Mutating a minibinder against a serralysin C-terminal domain protein

The target is a peptidase M10 serralysin C-terminal domain-containing protein from Sphingomonadales.

Target sequence: MPIIVGTARADRLEGSDTSDLITGNGGDDLIFGGRGNDQLVGGAGDDTLRGGNGNDYLKGGTGNDILYGGNGYDRFIFEQGAKAQDWVKDFQHDVDKIDLSDIDANSNRAGNQAFNWIGYQAFTGHAGEARVYQGGDNSYIAMDFNGDARADMTIAFDNHPVIGLYDMIL

Starting binder sequence: DETVEALMKILKKAGKSAKEALKYANKLYEILEKNPKPNKKEKKTIRKYLKKIKKDVKKKIKNNAYKDLADIMIFRISDQVGVKID

Every structure and change in binding described here is a computed prediction, with nothing measured.

1. In the starting binder, our first baseline, Ile10 in helix 1 rests against target Leu21, and the terminal Asp86 grazes target Asn112. Do I10F and D86H strengthen the binder's hold? No, predicted binding stays roughly where it was. His86 meets target Ser101 and hydrogen-bonds to Asp102, but Phe10 finds no stable partner, and binder Met73 leaves target Met1. Gain and loss may cancel, and neither mutation is kept.

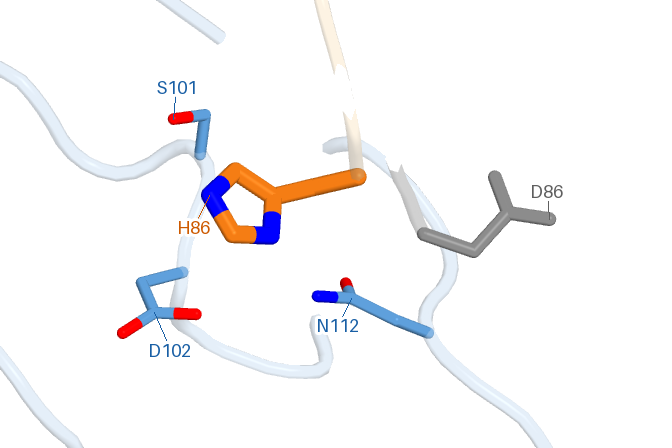
D86H beside target Ser101, Asp102 and Asn112, with the old side chain gray, the new one orange and target residues blue. Throughout, dashed lines are the polar contacts of just the one model drawn; only those that persist from model to model count as bonds in the text.

2. In binder helix 4, Ile72 lies against target Gln39, Val41 and Tyr57, and Phe75 against Ile77. True or false: I72S with F75E changes binding very little? False; predicted binding deteriorates, and the model cannot place the binder with confidence. There are no reliable new contacts to read, but putting polar groups where hydrophobic side chains covered the target's strands probably removes important packing.

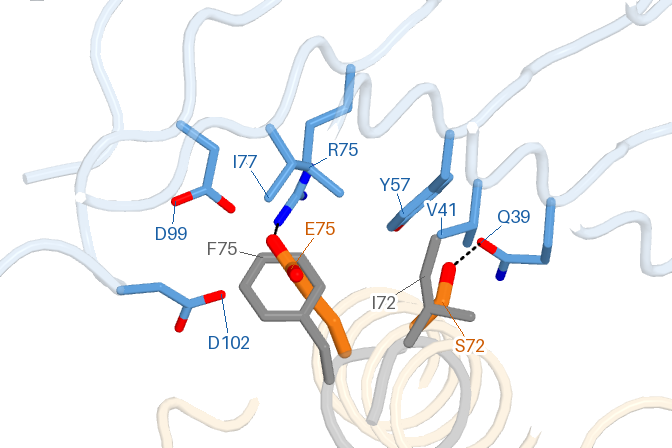
F75E and I72S with target Gln39, Val41, Tyr57 and Ile77.

3. The mutation F75V, on its own, shrinks the binder side chain that touches target Ile77. Does it hurt or help? It helps predicted binding. Val75 settles against target Tyr57, and binder Arg76 gains a hydrogen bond to the backbone of target Asp38. A compact side chain that is still hydrophobic may let helix 4 seat better. This variant becomes the baseline.

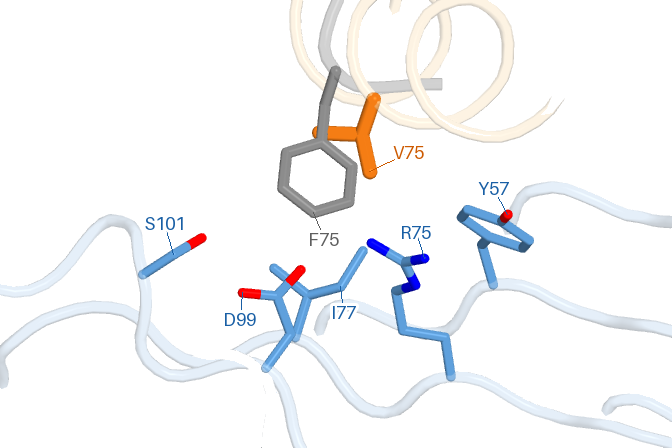
F75V among target Tyr57, Arg75 and Ile77.

4. Binder Tyr66 just brushes target Val5. Further along helix 4, Arg76 lies against target Asn37, Gln39 and Tyr57 and hydrogen-bonds to the backbone of Asp38 and Asn55. Do Y66F and R76E tighten the grip? No, predicted binding gets weaker. Phe66 has no lasting contact, while Glu76 touches Tyr57 and hydrogen-bonds to Gln39 but loses the backbone bonds. Arginine can donate hydrogen bonds to carbonyl oxygens and glutamate cannot, a likely cost, though Y66F may contribute. The baseline stays.

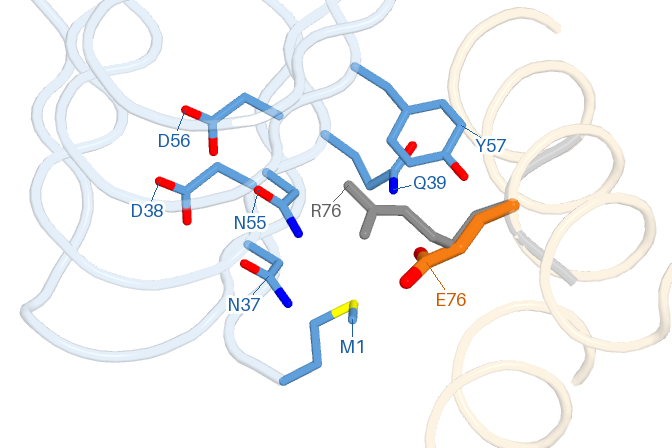
R76E near target Asn37, Asp38, Gln39, Asn55 and Tyr57.

5. Binder Ala6 touches target Met1. Binder Asp79, in helix 4, packs against target Tyr57 and Arg75, with a hydrogen bond to the first and a salt bridge to the second. True or false: A6V with D79E makes little difference? False; modelled binding declines. Glu79 keeps the salt bridge but loses Tyr57, Val6 only skims Met1 and Leu21, and binder Glu2 comes off Met1. Glutamate may be too long to serve both partners, although either mutation could be responsible.

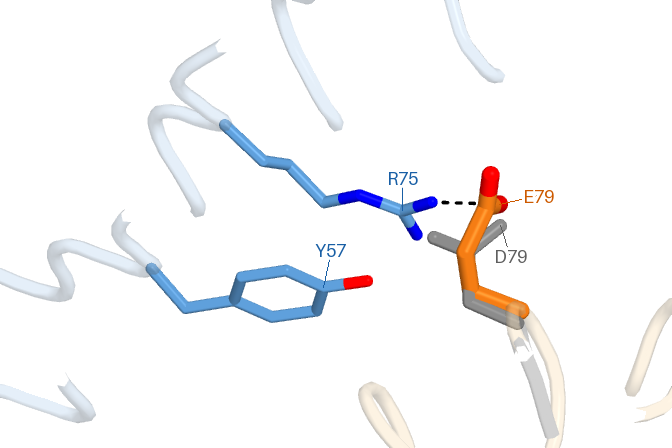
D79E with target Tyr57 and Arg75.

6. Neither binder Ile53, in helix 3, nor Asp86 holds a steady target contact in the current baseline. Do I53T and D86N hurt or help? They help, the model predicts. Thr53 still makes no contact, but Asn86 rests on target Ser101. Binder Asp71 also gains a salt bridge to target Lys59, while coming close to the like-charged Asp102. Removing a negative charge near that acidic loop could be the benefit, though the mutations are not tested separately. Both join the baseline.

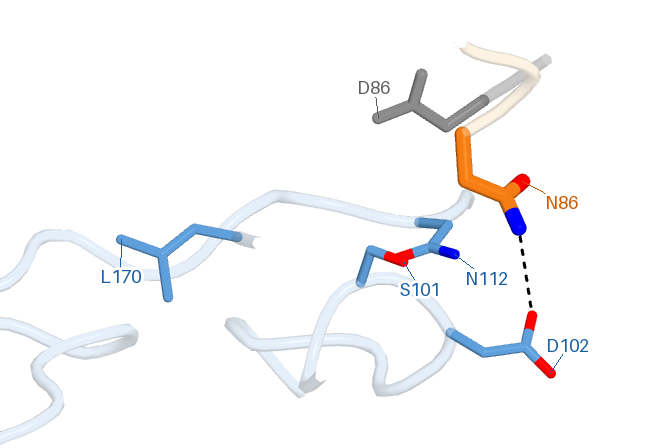
D86N near target Ser101, Asp102 and Asn112.

7. In helix 4, binder Ala65 sits on target Asn25, and Leu69 nestles against Leu21, Ile22 and Thr23. Do A65G and L69I strengthen binding? No, it is predicted to get much weaker. Gly65 hardly reaches Thr23 and Asn25, and Ile69 loses Ile22. In helix 1, binder Ile10 trades target Leu21 for Ile3, and Ala6 leaves Met1. Glycine tends to loosen helices and isoleucine branches closer to the backbone than leucine, so both may disturb the fit.

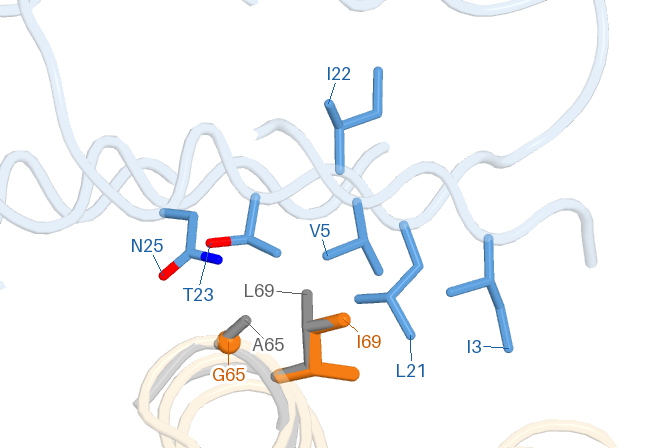
L69I and A65G facing target Leu21, Ile22, Thr23 and Asn25.

8. The mutation D79W puts a large aromatic ring in place of the binder aspartate that links target Tyr57 and Arg75. True or false: binding barely changes? False; computed binding deteriorates sharply. Trp79 leans on target Arg75 and Ile169, but both the hydrogen bond and the salt bridge are gone. Together with the glutamate variant, this suggests that the site prefers a short acid to extra bulk.

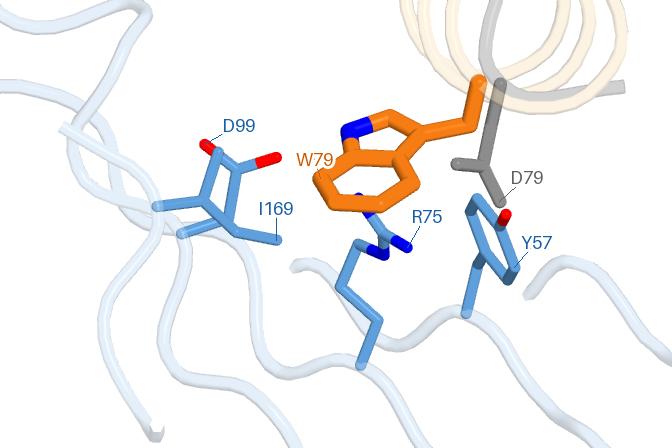
D79W with target Tyr57, Arg75 and Ile169.

9. Binder Thr3, early in helix 1, makes only glancing contact with target Met1, and Glu42 in helix 3 has no regular target partner. Do T3Y and E42D hurt or help? They help predicted binding. Tyr3 packs against Met1, while Asp42 stays out of contact. Binder Val75 adds target Ile77, Arg76 slips off Gln39, and Asp71 leaves both Lys59 and Asp102. An aromatic ring against methionine is a plausible source of the gain, but E42D cannot be ruled out. Both mutations are carried forward.

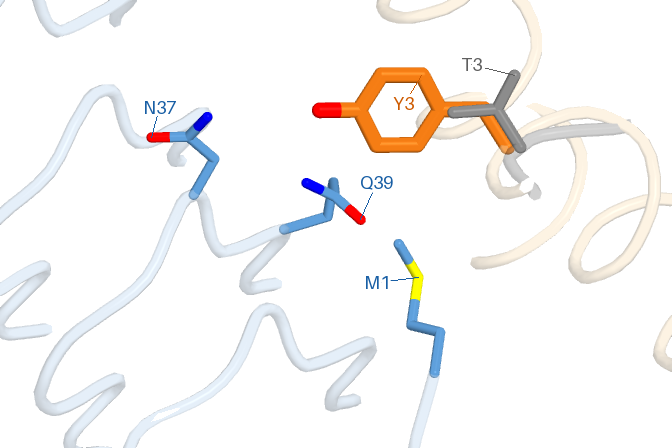
T3Y beside target Met1, Asn37 and Gln39.

10. Binder Tyr3 now covers target Met1, and Leu69 still fits against Leu21, Ile22 and Thr23. Do Y3W and L69D improve the hold? No, predicted binding is far weaker, and no trustworthy bound arrangement emerges. Burying a charged aspartate against a largely hydrophobic patch is probably costly. The effect of the tryptophan cannot be separated out, and the baseline is unchanged.

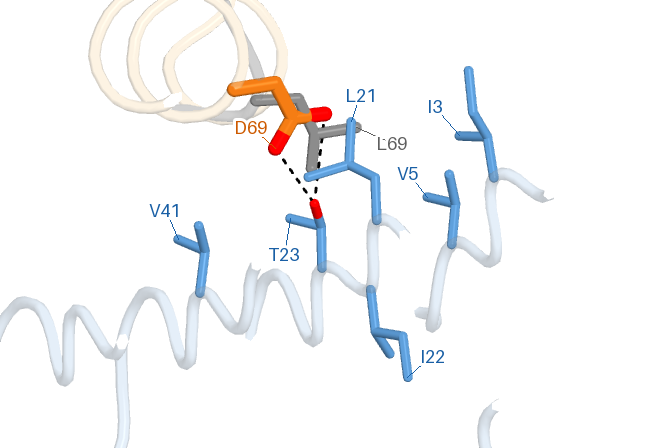
L69D with target Val5, Leu21, Ile22 and Thr23.

11. The next variant pairs L69M, at that same patch, with R76D, at the binder arginine that bonds to the backbone of target Asp38 and Asn55. True or false: binding changes very little? False; modelled binding falls steeply. Met69 reaches target Val5 but loses Ile22. Asp76 hydrogen-bonds to Gln39 and Tyr57 in place of the backbone, and binder Asp79 stops packing against Tyr57. As with glutamate, an acid at position 76 seems a poor substitute, though methionine may share the cost.

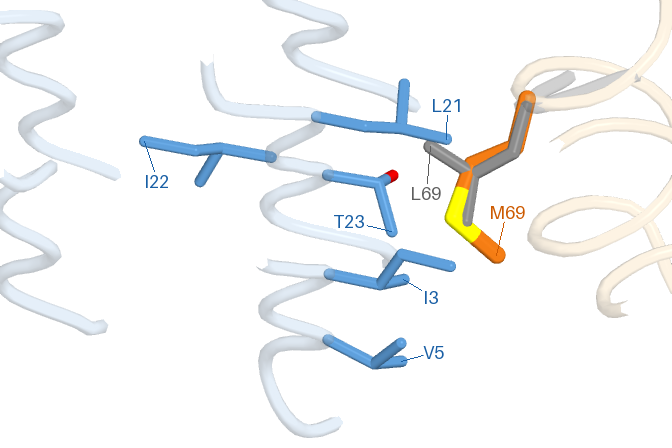
L69M near target Val5, Leu21, Ile22 and Thr23.

12. Alone, L69Q gives the binder a polar amide where leucine meets target Leu21, Ile22 and Thr23. Does it hurt or help? It hurts badly in the prediction. Gln69 keeps Leu21 and Thr23 but misses Ile22, just as isoleucine and methionine do, and a new salt bridge from binder Asp68 to target Lys59 does not compensate. This single mutation shows that position 69 matters, and the series suggests that leucine's shape counts as well as its hydrophobicity.

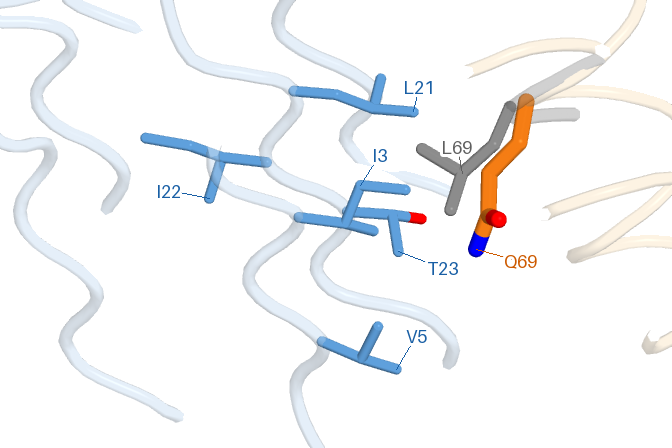
L69Q opposite target Leu21, Ile22 and Thr23.

13. Lys84, in the binder's tail, only grazes target Leu170. Does K84I strengthen binding? No, predicted binding gets much weaker. Ile84 makes no persistent contact, binder Met73 leaves target Met1, and Arg76 loses its bond to the Asp38 backbone. The local contacts do not explain so large a drop. Losing a positive charge near an acidic target is one possible cause.

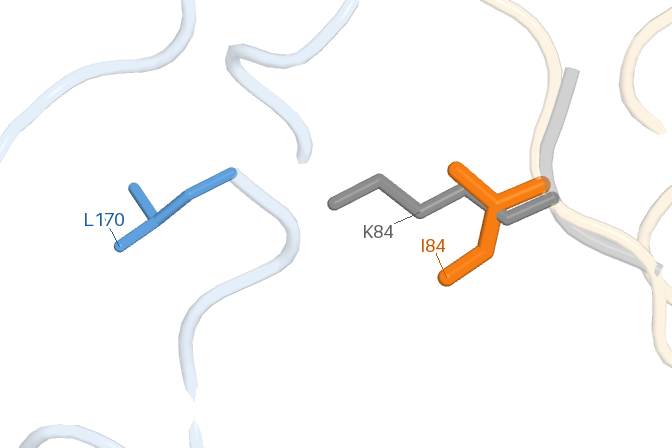
K84I near target Leu170.

14. Binder Lys9, in helix 1, lies along target Ile3, and Ala65 touches Asn25. True or false: K9E with A65G has little effect? False; binding is predicted to worsen. Glu9 still touches Ile3, and Gly65 swaps packing for a backbone hydrogen bond to Asn25. The lost methyl group, a looser helix or the charge reversal could each contribute. Both variants containing A65G fare worse, but neither isolates it.

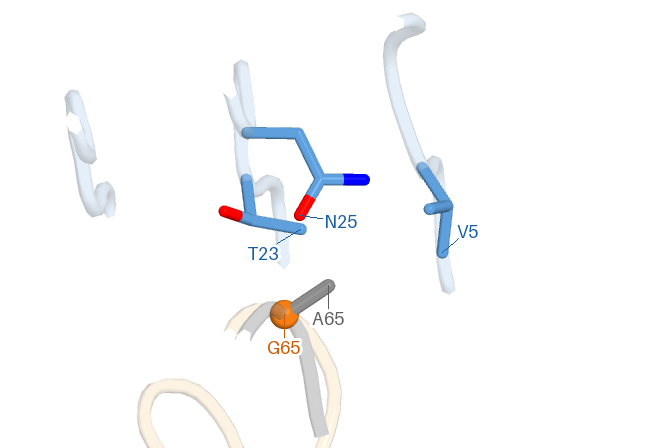
A65G with target Val5, Thr23 and Asn25.

15. Lys19, in binder helix 2, has no steady contact with the target. Does reversing its charge with K19E hurt or help? Neither, as predicted binding is about the same. Glu19 is also clear of the target, which probably explains why the change is tolerated. The baseline keeps its lysine.

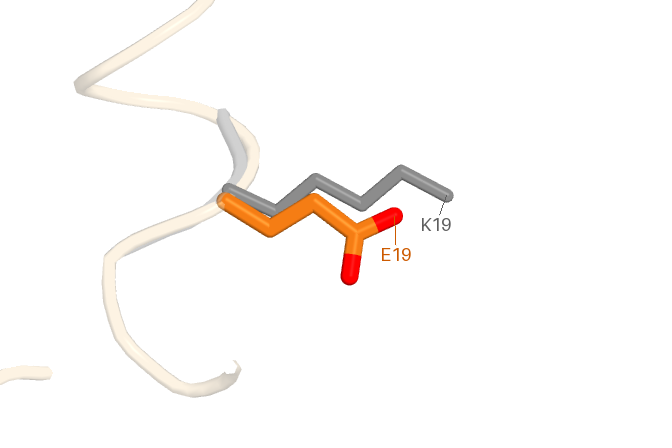
K19E, with no target residue close enough to draw.

16. Binder Ala6 touches target Met1, and Asp68 in helix 4 rests against target Val41. Do A6I and D68N strengthen the hold? No, computed binding weakens. Both new residues keep those contacts, and Asn68 adds a hydrogen bond to target Thr23. However, binder Glu2 and Met73 come away from Met1, and Val75 from Ile77. As with valine earlier, a larger residue at position 6 may displace its neighbours from Met1, though D68N could also be at fault.

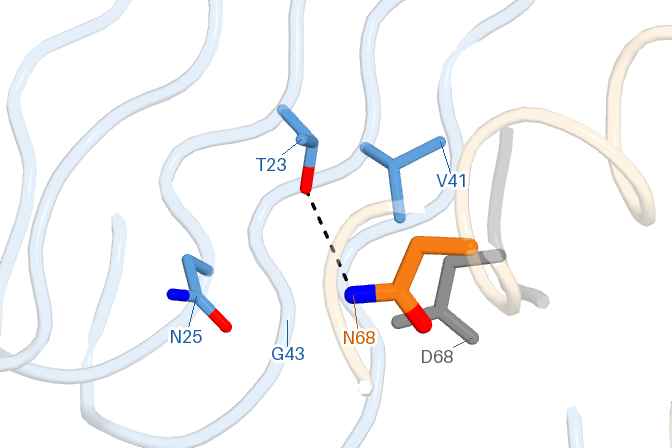
D68N among target Thr23, Asn25 and Val41.

17. The mutation K9R keeps a positive charge on the binder residue lying along target Ile3, while E30D shortens a helix 2 side chain with no stable target contact. True or false: binding changes very little? True, according to the prediction. Arg9 retains Ile3 and adds a hydrogen bond to the backbone of target Met1, and Asp30 remains out of contact. A bond at an exposed edge may gain little because water competes for it. Neither mutation is adopted.

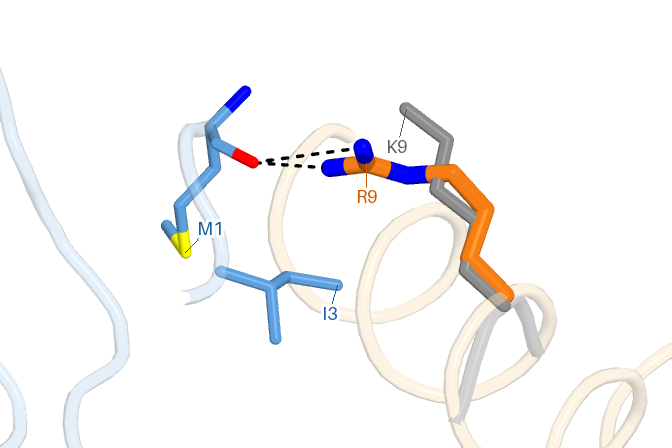
K9R with target Met1 and Ile3.

18. Binder Asn26, in helix 2, and Val81, in helix 4, both lack a consistent target partner. Do N26E and V81A hurt or help? Neither; expected binding stays about level. The new side chains do not engage the target either, so the interface probably has little reason to change. The baseline stands.

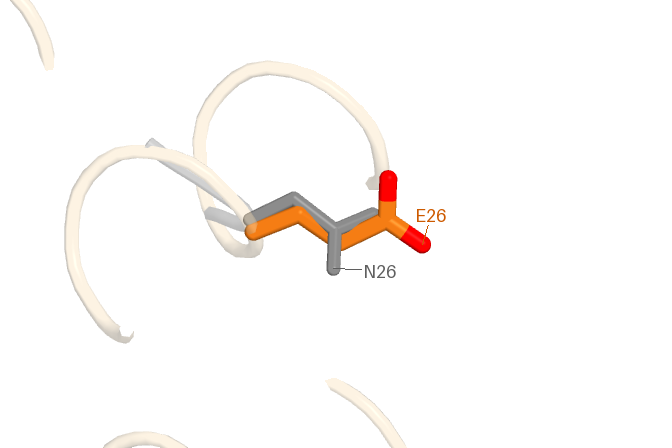
N26E, with no target residue near enough to be shown.

The best design overall is variant 9, which carries T3Y, E42D, I53T, F75V and D86N. It is predicted to bind far better than the starting binder, with a confidently modelled interface.

Final binder sequence: DEYVEALMKILKKAGKSAKEALKYANKLYEILEKNPKPNKKDKKTIRKYLKKTKKDVKKKIKNNAYKDLADIMIVRISDQVGVKIN

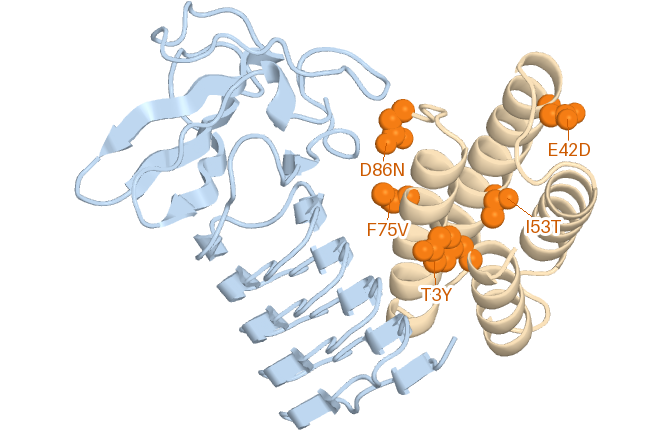
The whole final complex, with the target pale blue, the binder pale orange and side chains that differ from the start as orange spheres.

The predictions favor a binder whose helix 4 lays well-fitted hydrophobic side chains across the target's strands: leucine at 69 against Leu21, Ile22 and Thr23, isoleucine at 72 against Gln39, Val41, Tyr57 and Ile77, and a compact valine at 75 against Tyr57 and Ile77. Binder Met73 and Ala65 extend this surface. On the same helix they favor arginine at 76, bonding to the target backbone at Asp38 and Asn55, and aspartate at 79, engaging both target Tyr57 and Arg75.

At the edges, the favored binder covers target Met1 with Tyr3 and a small Ala6. It meets target Ser101 with a neutral Asn86, pairs Lys54 and Lys58 with target Asp102, and keeps Lys84.

The clearest predicted losses, each from a lone mutation, come from glutamine at binder position 69, tryptophan at 79 and isoleucine at 84. Paired mutations also argue, less conclusively, against other replacements for Leu69, polar residues at 72 and 75, acids at 76, glycine at 65 and extra bulk at 6.